# Reading a nanobody interface through its mutations

## The starting design

The target was an anti-sigma regulatory factor from Paenibacillaceae, or possibly one domain of it, and the binder was a 116-residue nanobody. All structures and effects on binding here are computed estimates, untested by experiment. Numbering runs sequentially along each chain rather than following an antibody scheme.

Target sequence: MEMELFNISRLSDAIYARQRGREMAKEIGFGIVDQTRIAFTISELTNSTATMHEMSHLMIGRLESEKGEAGIELTLVGEDNCFLDLELKWIAVWSEEWDITVNRKRGTCFSLRKWIPLPYGMETTSMKMQHFALGEE

Starting nanobody: EVKLVESGGGLVQPGGSLRLSCAASGSTFILDLMGWYRQTPGKQRDLVADITIGGSKIYGDSVKGRFTISRDNTKNTVYLQMNSLKPEDTAVYYCYGARYRGGDYWGQGTQVTVSS

A model of the two together, with the target as the first chain:
Amino acid sequence: MEMELFNISRLSDAIYARQRGREMAKEIGFGIVDQTRIAFTISELTNSTATMHEMSHLMIGRLESEKGEAGIELTLVGEDNCFLDLELKWIAVWSEEWDITVNRKRGTCFSLRKWIPLPYGMETTSMKMQHFALGEE
Amino acid sequence: EVKLVESGGGLVQPGGSLRLSCAASGSTFILDLMGWYRQTPGKQRDLVADITIGGSKIYGDSVKGRFTISRDNTKNTVYLQMNSLKPEDTAVYYCYGARYRGGDYWGQGTQVTVSS
Repeated sequence: MEMELFNISRLSDAIYARQRGREMAKEIGFGIVDQTRIAFTISELTNSTATMHEMSHLMIGRLESEKGEAGIELTLVGEDNCFLDLELKWIAVWSEEWDITVNRKRGTCFSLRKWIPLPYGMETTSMKMQHFALGEE
Repeated sequence: EVKLVESGGGLVQPGGSLRLSCAASGSTFILDLMGWYRQTPGKQRDLVADITIGGSKIYGDSVKGRFTISRDNTKNTVYLQMNSLKPEDTAVYYCYGARYRGGDYWGQGTQVTVSS
């Protein structure tokens, strides 16, 4: 998995991250609508934190499932509890579009994942142990 | 129902300029993202430029330095000033808009032709 790290301390950092995220989404194979929405999501994550006098880091990573699905992960990293109100807003806004997790073991990692779905009909008995297909659940 | 209406396309000689406009109607809210994409026959749509409600801008590599995107939030309108036009800028230009909560809107497109 390849990752790029972005230190976000001002709005110009957020602009650069948005541009890179769009490029990475295109390289991964996302369609134009998803490229735009990924870039827009990066902008909302980074602009919100850049204006709050908080230091934050954004990580953008390429994902690959065992089924061969390509995806992208956005992870915003900050100190404990620094995003609490924003997290509630972000979950409410993006939970239908993104797979969201929050990890608080070392500060806060707010992660969003999006996948390029396998073609319809790939729900056959392909054996992710019938418990799970990432894009279908 | 939000409707995006483009204007300002047309025929222009190489080196010339055009200004595209796109107004969002039928909405009581201002779009969080507005922008322009273009498509040539047989190819996918490519980003030309977009701008957030707060003024953050992105440009496609092939137009950077020649095109300028702007918006008037009071009119819910986005503009694309296109200078130093080249034959390879010939395309259908589509207005695009998005909301923070999701929802994407596309205009029907306006033809720009750069030809002697």

The nanobody sat against a helical surface. D32 and L33 in CDR1 rested on target F40. In CDR2, D50 formed salt bridges with target R18 and R22, while I58 lay against target R18 and Q19. In CDR3, Y100 touched target F40, E44, V93 and W94, and D104 paired with target R37.

The framework also took part: binder Y37 met target I32 and hydrogen-bonded to target T36, binder L47 touched target R22, and binder W106 touched target V33. Each round was compared with the parent, the best design up to that point.

## Round 1: D to E at position 50

This mutation was predicted to be very harmful. D50 had bridged target R18 and R22, but the E50 variant could not be placed reliably. Glutamate keeps the charge and adds one methylene, which suggests that reach matters here as well as charge.

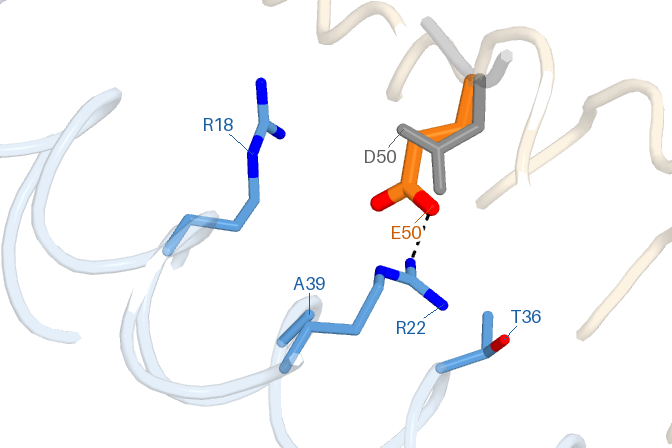
D to E at position 50 near target R18 and R22, with the old side chain gray, the new one orange and target residues blue. In every panel, a dashed line is a polar contact in that particular model; a bond that most other predictions lack is treated as absent in the text.

## Round 2: D to F at position 50, Y to W at 96, G to F at 103, D to Y at 104

The modelled interface deteriorated severely, leaving no dependable binding arrangement. Aromatic rings replaced both the aspartate paired with target R18 and R22 and the one paired with target R37. Positions 96 and 103, previously at the edge of contact, also grew. Lost charge pairing is a plausible cause, but no single mutation can be blamed.

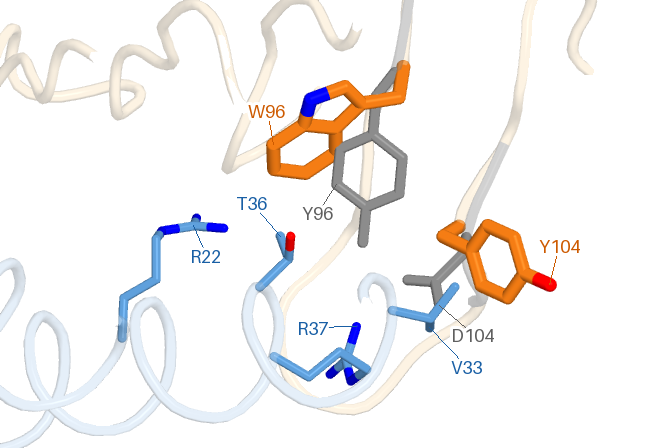
D to Y at position 104 and Y to W at 96, overlaid on the parent's pose near target V33, T36 and R37.

## Round 3: D to G at position 32, G to R at 54, S to T at 56, K to Y at 57

Together these mutations were predicted to be helpful, and the variant became the parent. Position 54 had lacked a steady contact; as arginine it formed a salt bridge with target E44 and lay against target N47. T56 and Y57 both settled on target I15, where their predecessors had only grazed the target. G32 gave up most of the aspartate's contact with target F40.

A complementary charge and better cover for a hydrophobic side chain could explain the gain, though the credit belongs to the group.

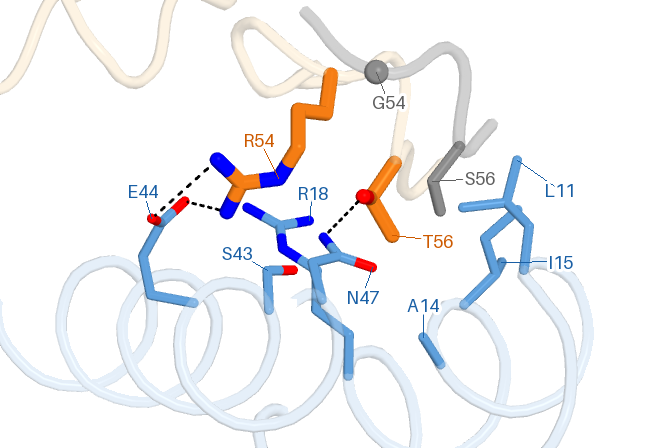
S to T at position 56 and G to R at 54, with target I15, E44 and N47.

## Round 4: L to Y at position 33, T to V at 56, I to A at 58, Y to K at 96

This combination was predicted to be strongly harmful, and its placement was uncertain. In the parent, L33 touched target F40, T56 touched target I15, I58 spanned target R18, Q19 and R22, and Y96 rested on target T36. All four contact points changed in size or polarity at once, so their effects could not be separated.

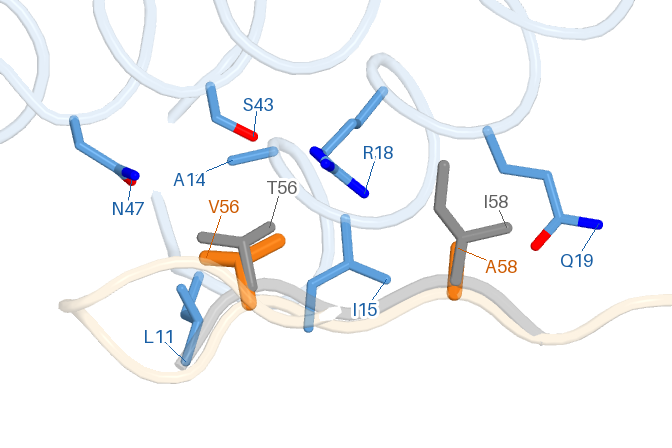
T to V at position 56 and I to A at 58, superimposed on the parent's pose beside target I15, R18 and Q19.

## Round 5: Y to G at position 100

The modelled interface deteriorated. Y100 had covered target F40, E44 and V93, while its backbone hydrogen-bonded to target R37. With glycine, no trustworthy pose emerged. Removing the ring probably cost a broad contact surface and may also have loosened CDR3.

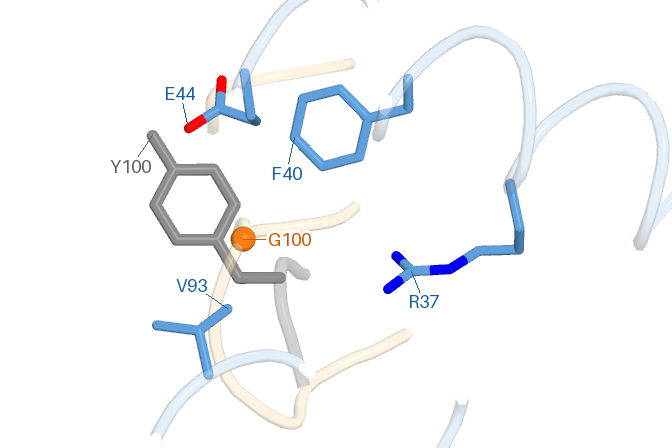
Y to G at position 100, with target R37, F40, E44 and V93.

## Round 6: G to E at position 102

The mutation was predicted to be harmless but brought no clear gain, so the parent stayed. Like glycine, glutamate only brushed target R37. Elsewhere, binder Y37 lost a hydrogen bond to target R22. Placing opposite charges near each other did not guarantee a salt bridge.

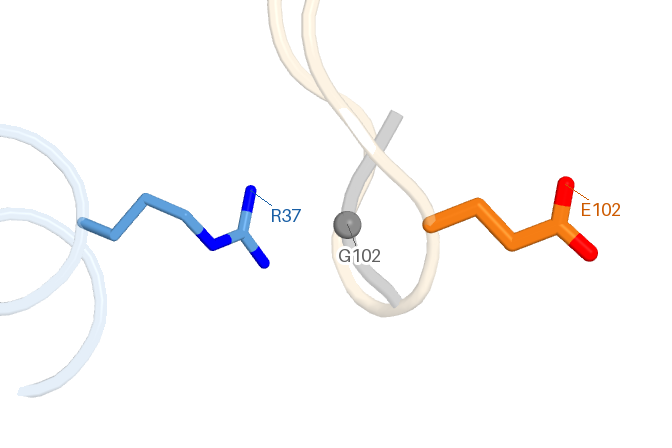
G to E at position 102 beside target R37.

## Round 7: I to D at position 58

Here the modelled interface improved, and D58 was carried forward. Isoleucine had leaned on target R18, Q19 and R22. Aspartate kept the Q19 contact and formed a salt bridge with R22, while binder A98 gained contact with target F40. A second carboxylate, alongside D50, apparently suited this basic patch better than a hydrocarbon did.

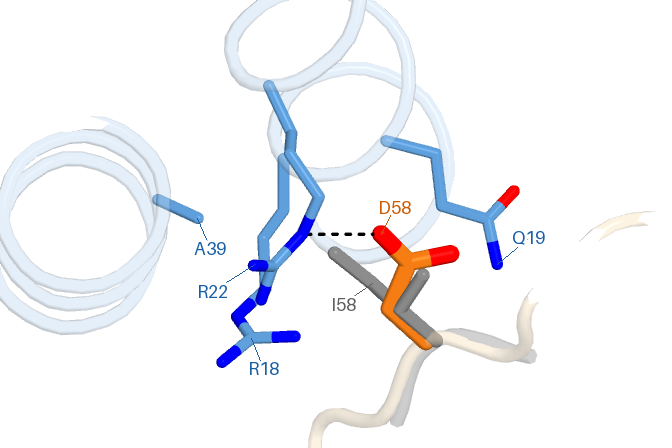
I to D at position 58, with target R18, Q19 and R22.

## Round 8: Y to E at position 96

Glutamate was predicted to be very harmful. Tyrosine had rested on target T36, which E96 scarcely reached. Binder A98 also lost contact with target F40, although binder Y100 gained a backbone hydrogen bond to target W94. The tyrosine may have supported CDR3 as well as covering the target.

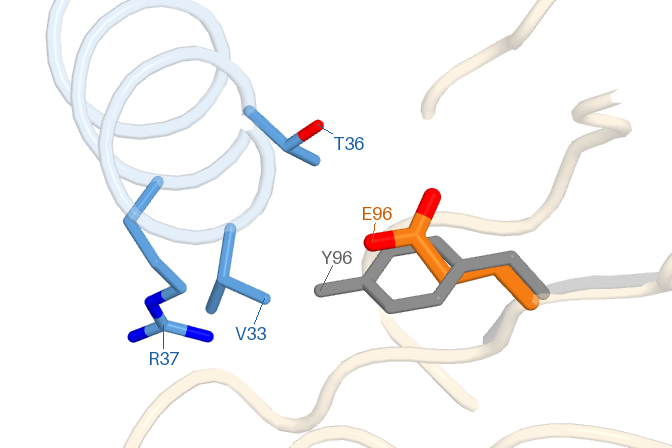
Y to E at position 96 near target V33, T36 and R37.

## Round 9: A to Y at position 98

This substitution was predicted to be helpful and gave the next parent. Alanine had touched only target F40; tyrosine lay against both R37 and F40 and hydrogen-bonded to target E97. Binder Y100 gained hydrogen bonds to target T41 and W94, and binder D58 drew against target R22. Binder R99 and Y100 lost their backbone bonds to target R37. The larger side chain seemed to fill available space, with CDR3 adjusting around it.

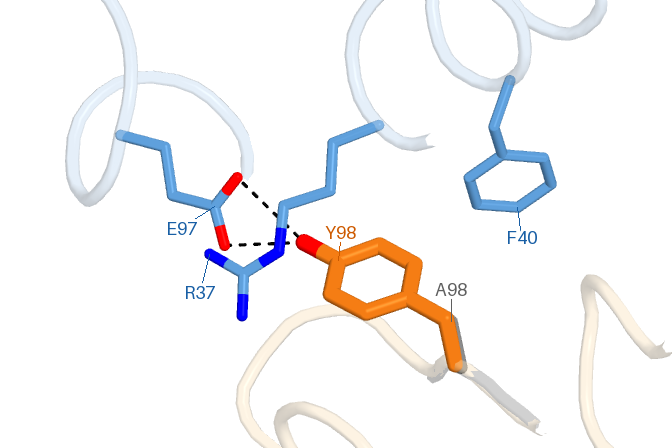
A to Y at position 98, with target R37, F40 and E97.

## Round 10: Y to I at position 98

The modelled interface was about as good as before, and Y98 was retained. Isoleucine preserved the contacts with target R37 and F40 without the hydrogen bond to target E97. Binder Y37 gained a bond to the backbone of target I32, while binder T52 left target F40 and binder Y100 lost its links to target T41 and V93. Filling the space therefore appeared more important than supplying a hydroxyl.

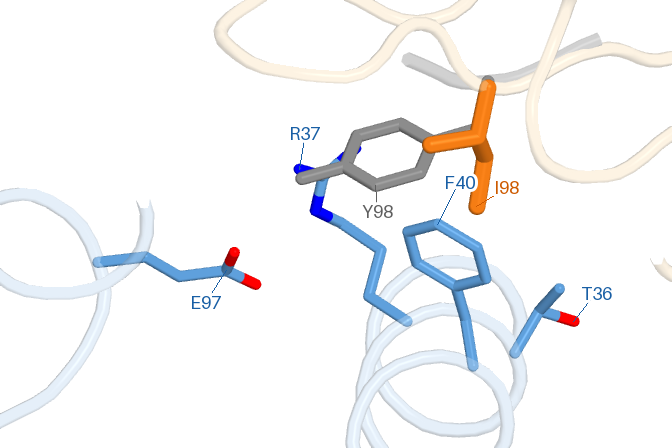
Y to I at position 98 among target T36, R37, F40 and E97.

## Round 11: R to Y at position 54

The change was predicted to be harmful. In this parent, R54 both touched and hydrogen-bonded to target N47; tyrosine kept only the touch. A flexible hydrogen-bond donor may fit better here, and its positive charge may suit nearby target E44.

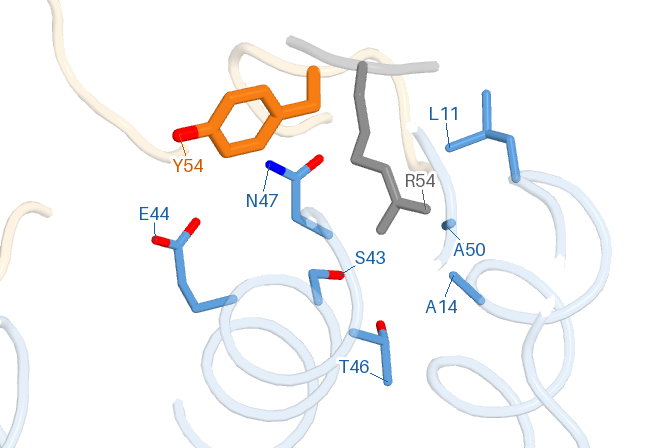
R to Y at position 54, with target S43, E44 and N47.

## Round 12: D to W at position 50

With tryptophan, the modelled interface deteriorated sharply. The ring lay against target R18, T36 and A39, but the salt bridges to R18 and R22 vanished. Binder L47, R54 and T56 lost packing contacts, despite gains for binder Y96, Y100 and W106. Added surface apparently could not replace a short, well-placed carboxylate.

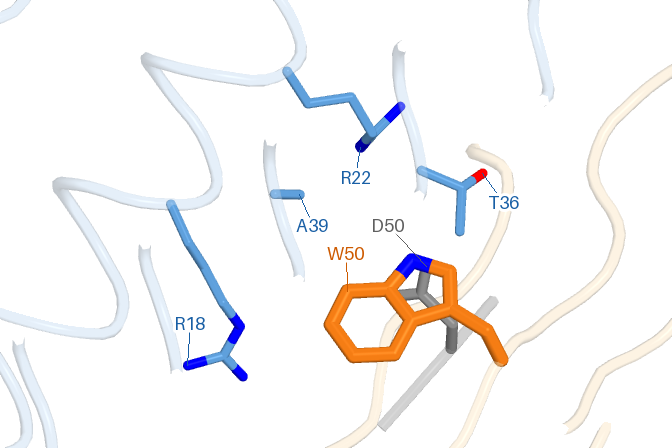
D to W at position 50, with target R18, R22, T36 and A39.

## Round 13: G to Y at position 32

Tyrosine was predicted to be highly harmful. It reached target F40 and W90, whereas glycine had only skimmed F40. However, binder Y57 lost its backbone bond to target Q19, binder Y100 its bond to target T41, and binder R101 its contact with target V93. The added bulk may have shifted the nanobody at the expense of other loops.

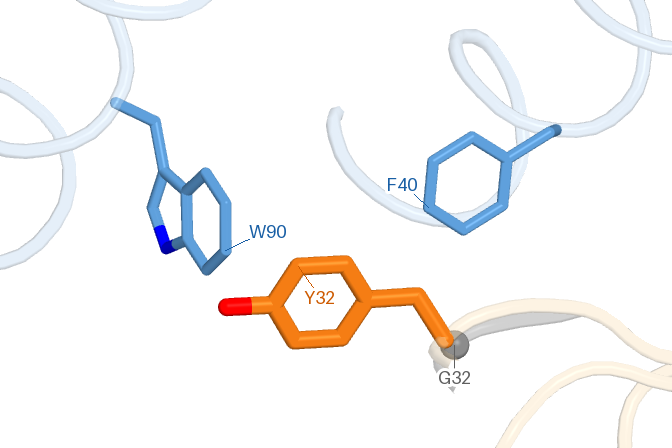
G to Y at position 32 beside target F40 and W90.

## Round 14: G to I at position 32

The modelled interface deteriorated greatly, and no reliable pose was found. Isoleucine put a branched side chain where glycine had hardly met target F40. Taken with the tyrosine result, this suggested little room for bulk, although the starting design had accommodated aspartate.

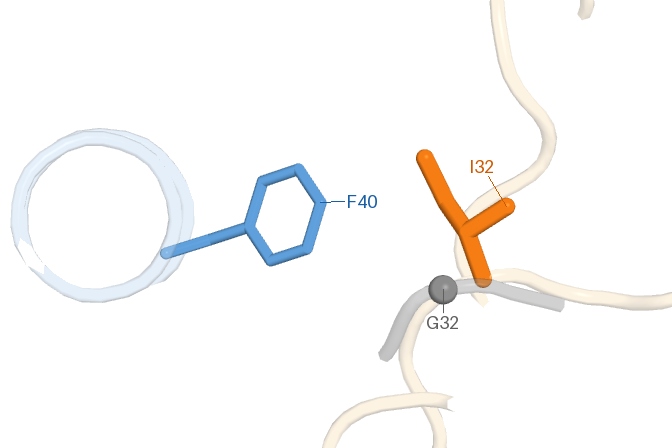
G to I at position 32 next to target F40.

## Round 15: L to I at position 33

This swap was predicted to be very harmful. Both isomers touched target F40, so the local contact did not explain the result. Farther away, binder T56 and Y57 lost target I15, and Y57 lost its backbone bond to target Q19. Branching closer to the backbone may have disturbed the neighbouring CDR2.

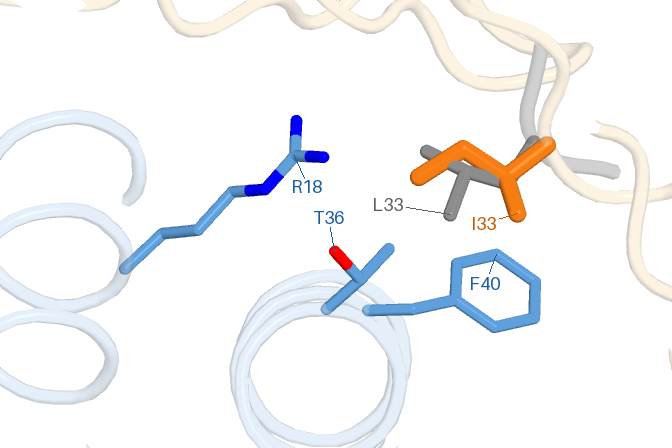
L to I at position 33, with target R18, T36 and F40.

## Round 16: D to Q at position 50, Y to F at 100, G to Q at 103, D to Y at 104

The modelled interface deteriorated drastically, with no credible placement. The mutations removed the charges paired with target R18, R22 and R37, deleted the hydroxyl of Y100, and enlarged position 103 beside target R37. Losing several polar interactions could account for this, but phenylalanine at position 100 was never tested alone.

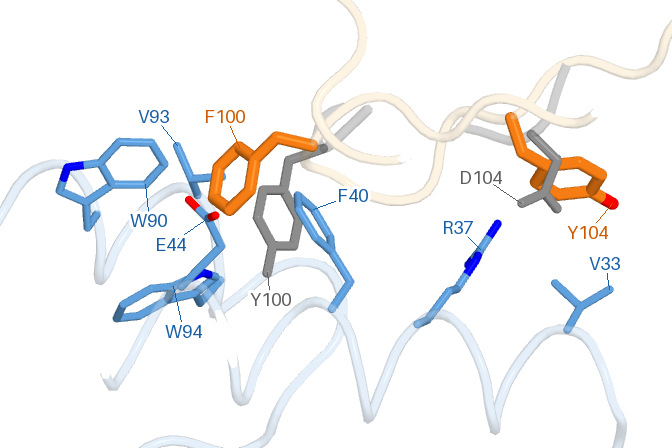
Y to F at position 100 and D to Y at 104, laid onto the parent's pose near target R37, F40 and W94.

## Round 17: D to T at position 50, T to I at 52, Y to I at 57, Y to R at 100

These mutations were predicted to be severely harmful, leaving the pose unresolved. They removed the D50 charge facing target R18 and R22, enlarged the residue against target F40, and replaced the rings on target I15 and in the largely hydrophobic patch around target W94. Any of these could have contributed.

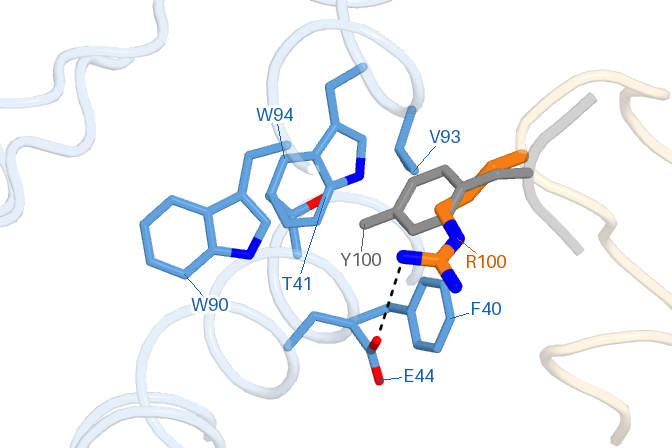
Y to R at position 100, with target F40, E44, W90, V93 and W94.

## The final design

The best design was the parent established in round 9, carrying G32, R54, T56, Y57, D58 and Y98. Its predicted binding was far better than that of the starting nanobody, with moderate confidence in the modelled interface.

Final nanobody: EVKLVESGGGLVQPGGSLRLSCAASGSTFILGLMGWYRQTPGKQRDLVADITIRGTYDYGDSVKGRFTISRDNTKNTVYLQMNSLKPEDTAVYYCYGYRYRGGDYWGQGTQVTVSS

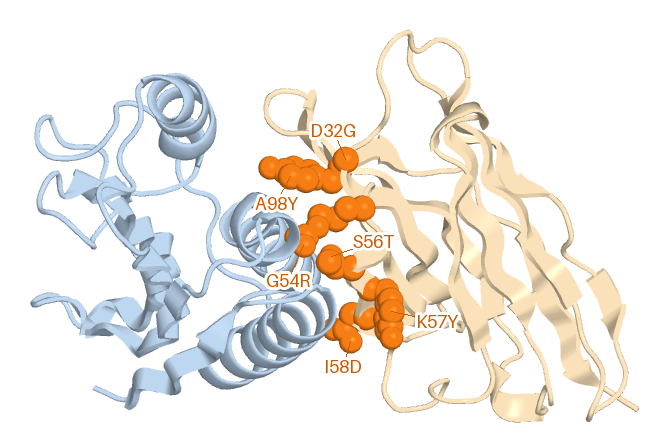
The final complex, with the target pale blue, the binder pale orange and side chains that differ from the start shown as orange spheres.

## What this target wants

The predictions favored short acids at binder positions 50 and 58, facing target R18 and R22. Binder D104 paired with target R37 and binder R101 with target E96, though neither was varied alone.

Around target F40, they favored leucine at binder position 33, a space-filling tyrosine or isoleucine at 98, and tyrosine at 100 reaching toward target W90, V93 and W94. Tyrosine was also preferred at binder position 96, against target T36. In CDR2, arginine at 54 suited target N47, while T56 and Y57, adopted as part of a group, covered target I15.

The models argued against lengthening or neutralizing binder D50, adding bulk at 32, swapping L33 for isoleucine, putting an acid at 96, or stripping the ring from 100. New local contacts were not enough when established ones were lost elsewhere.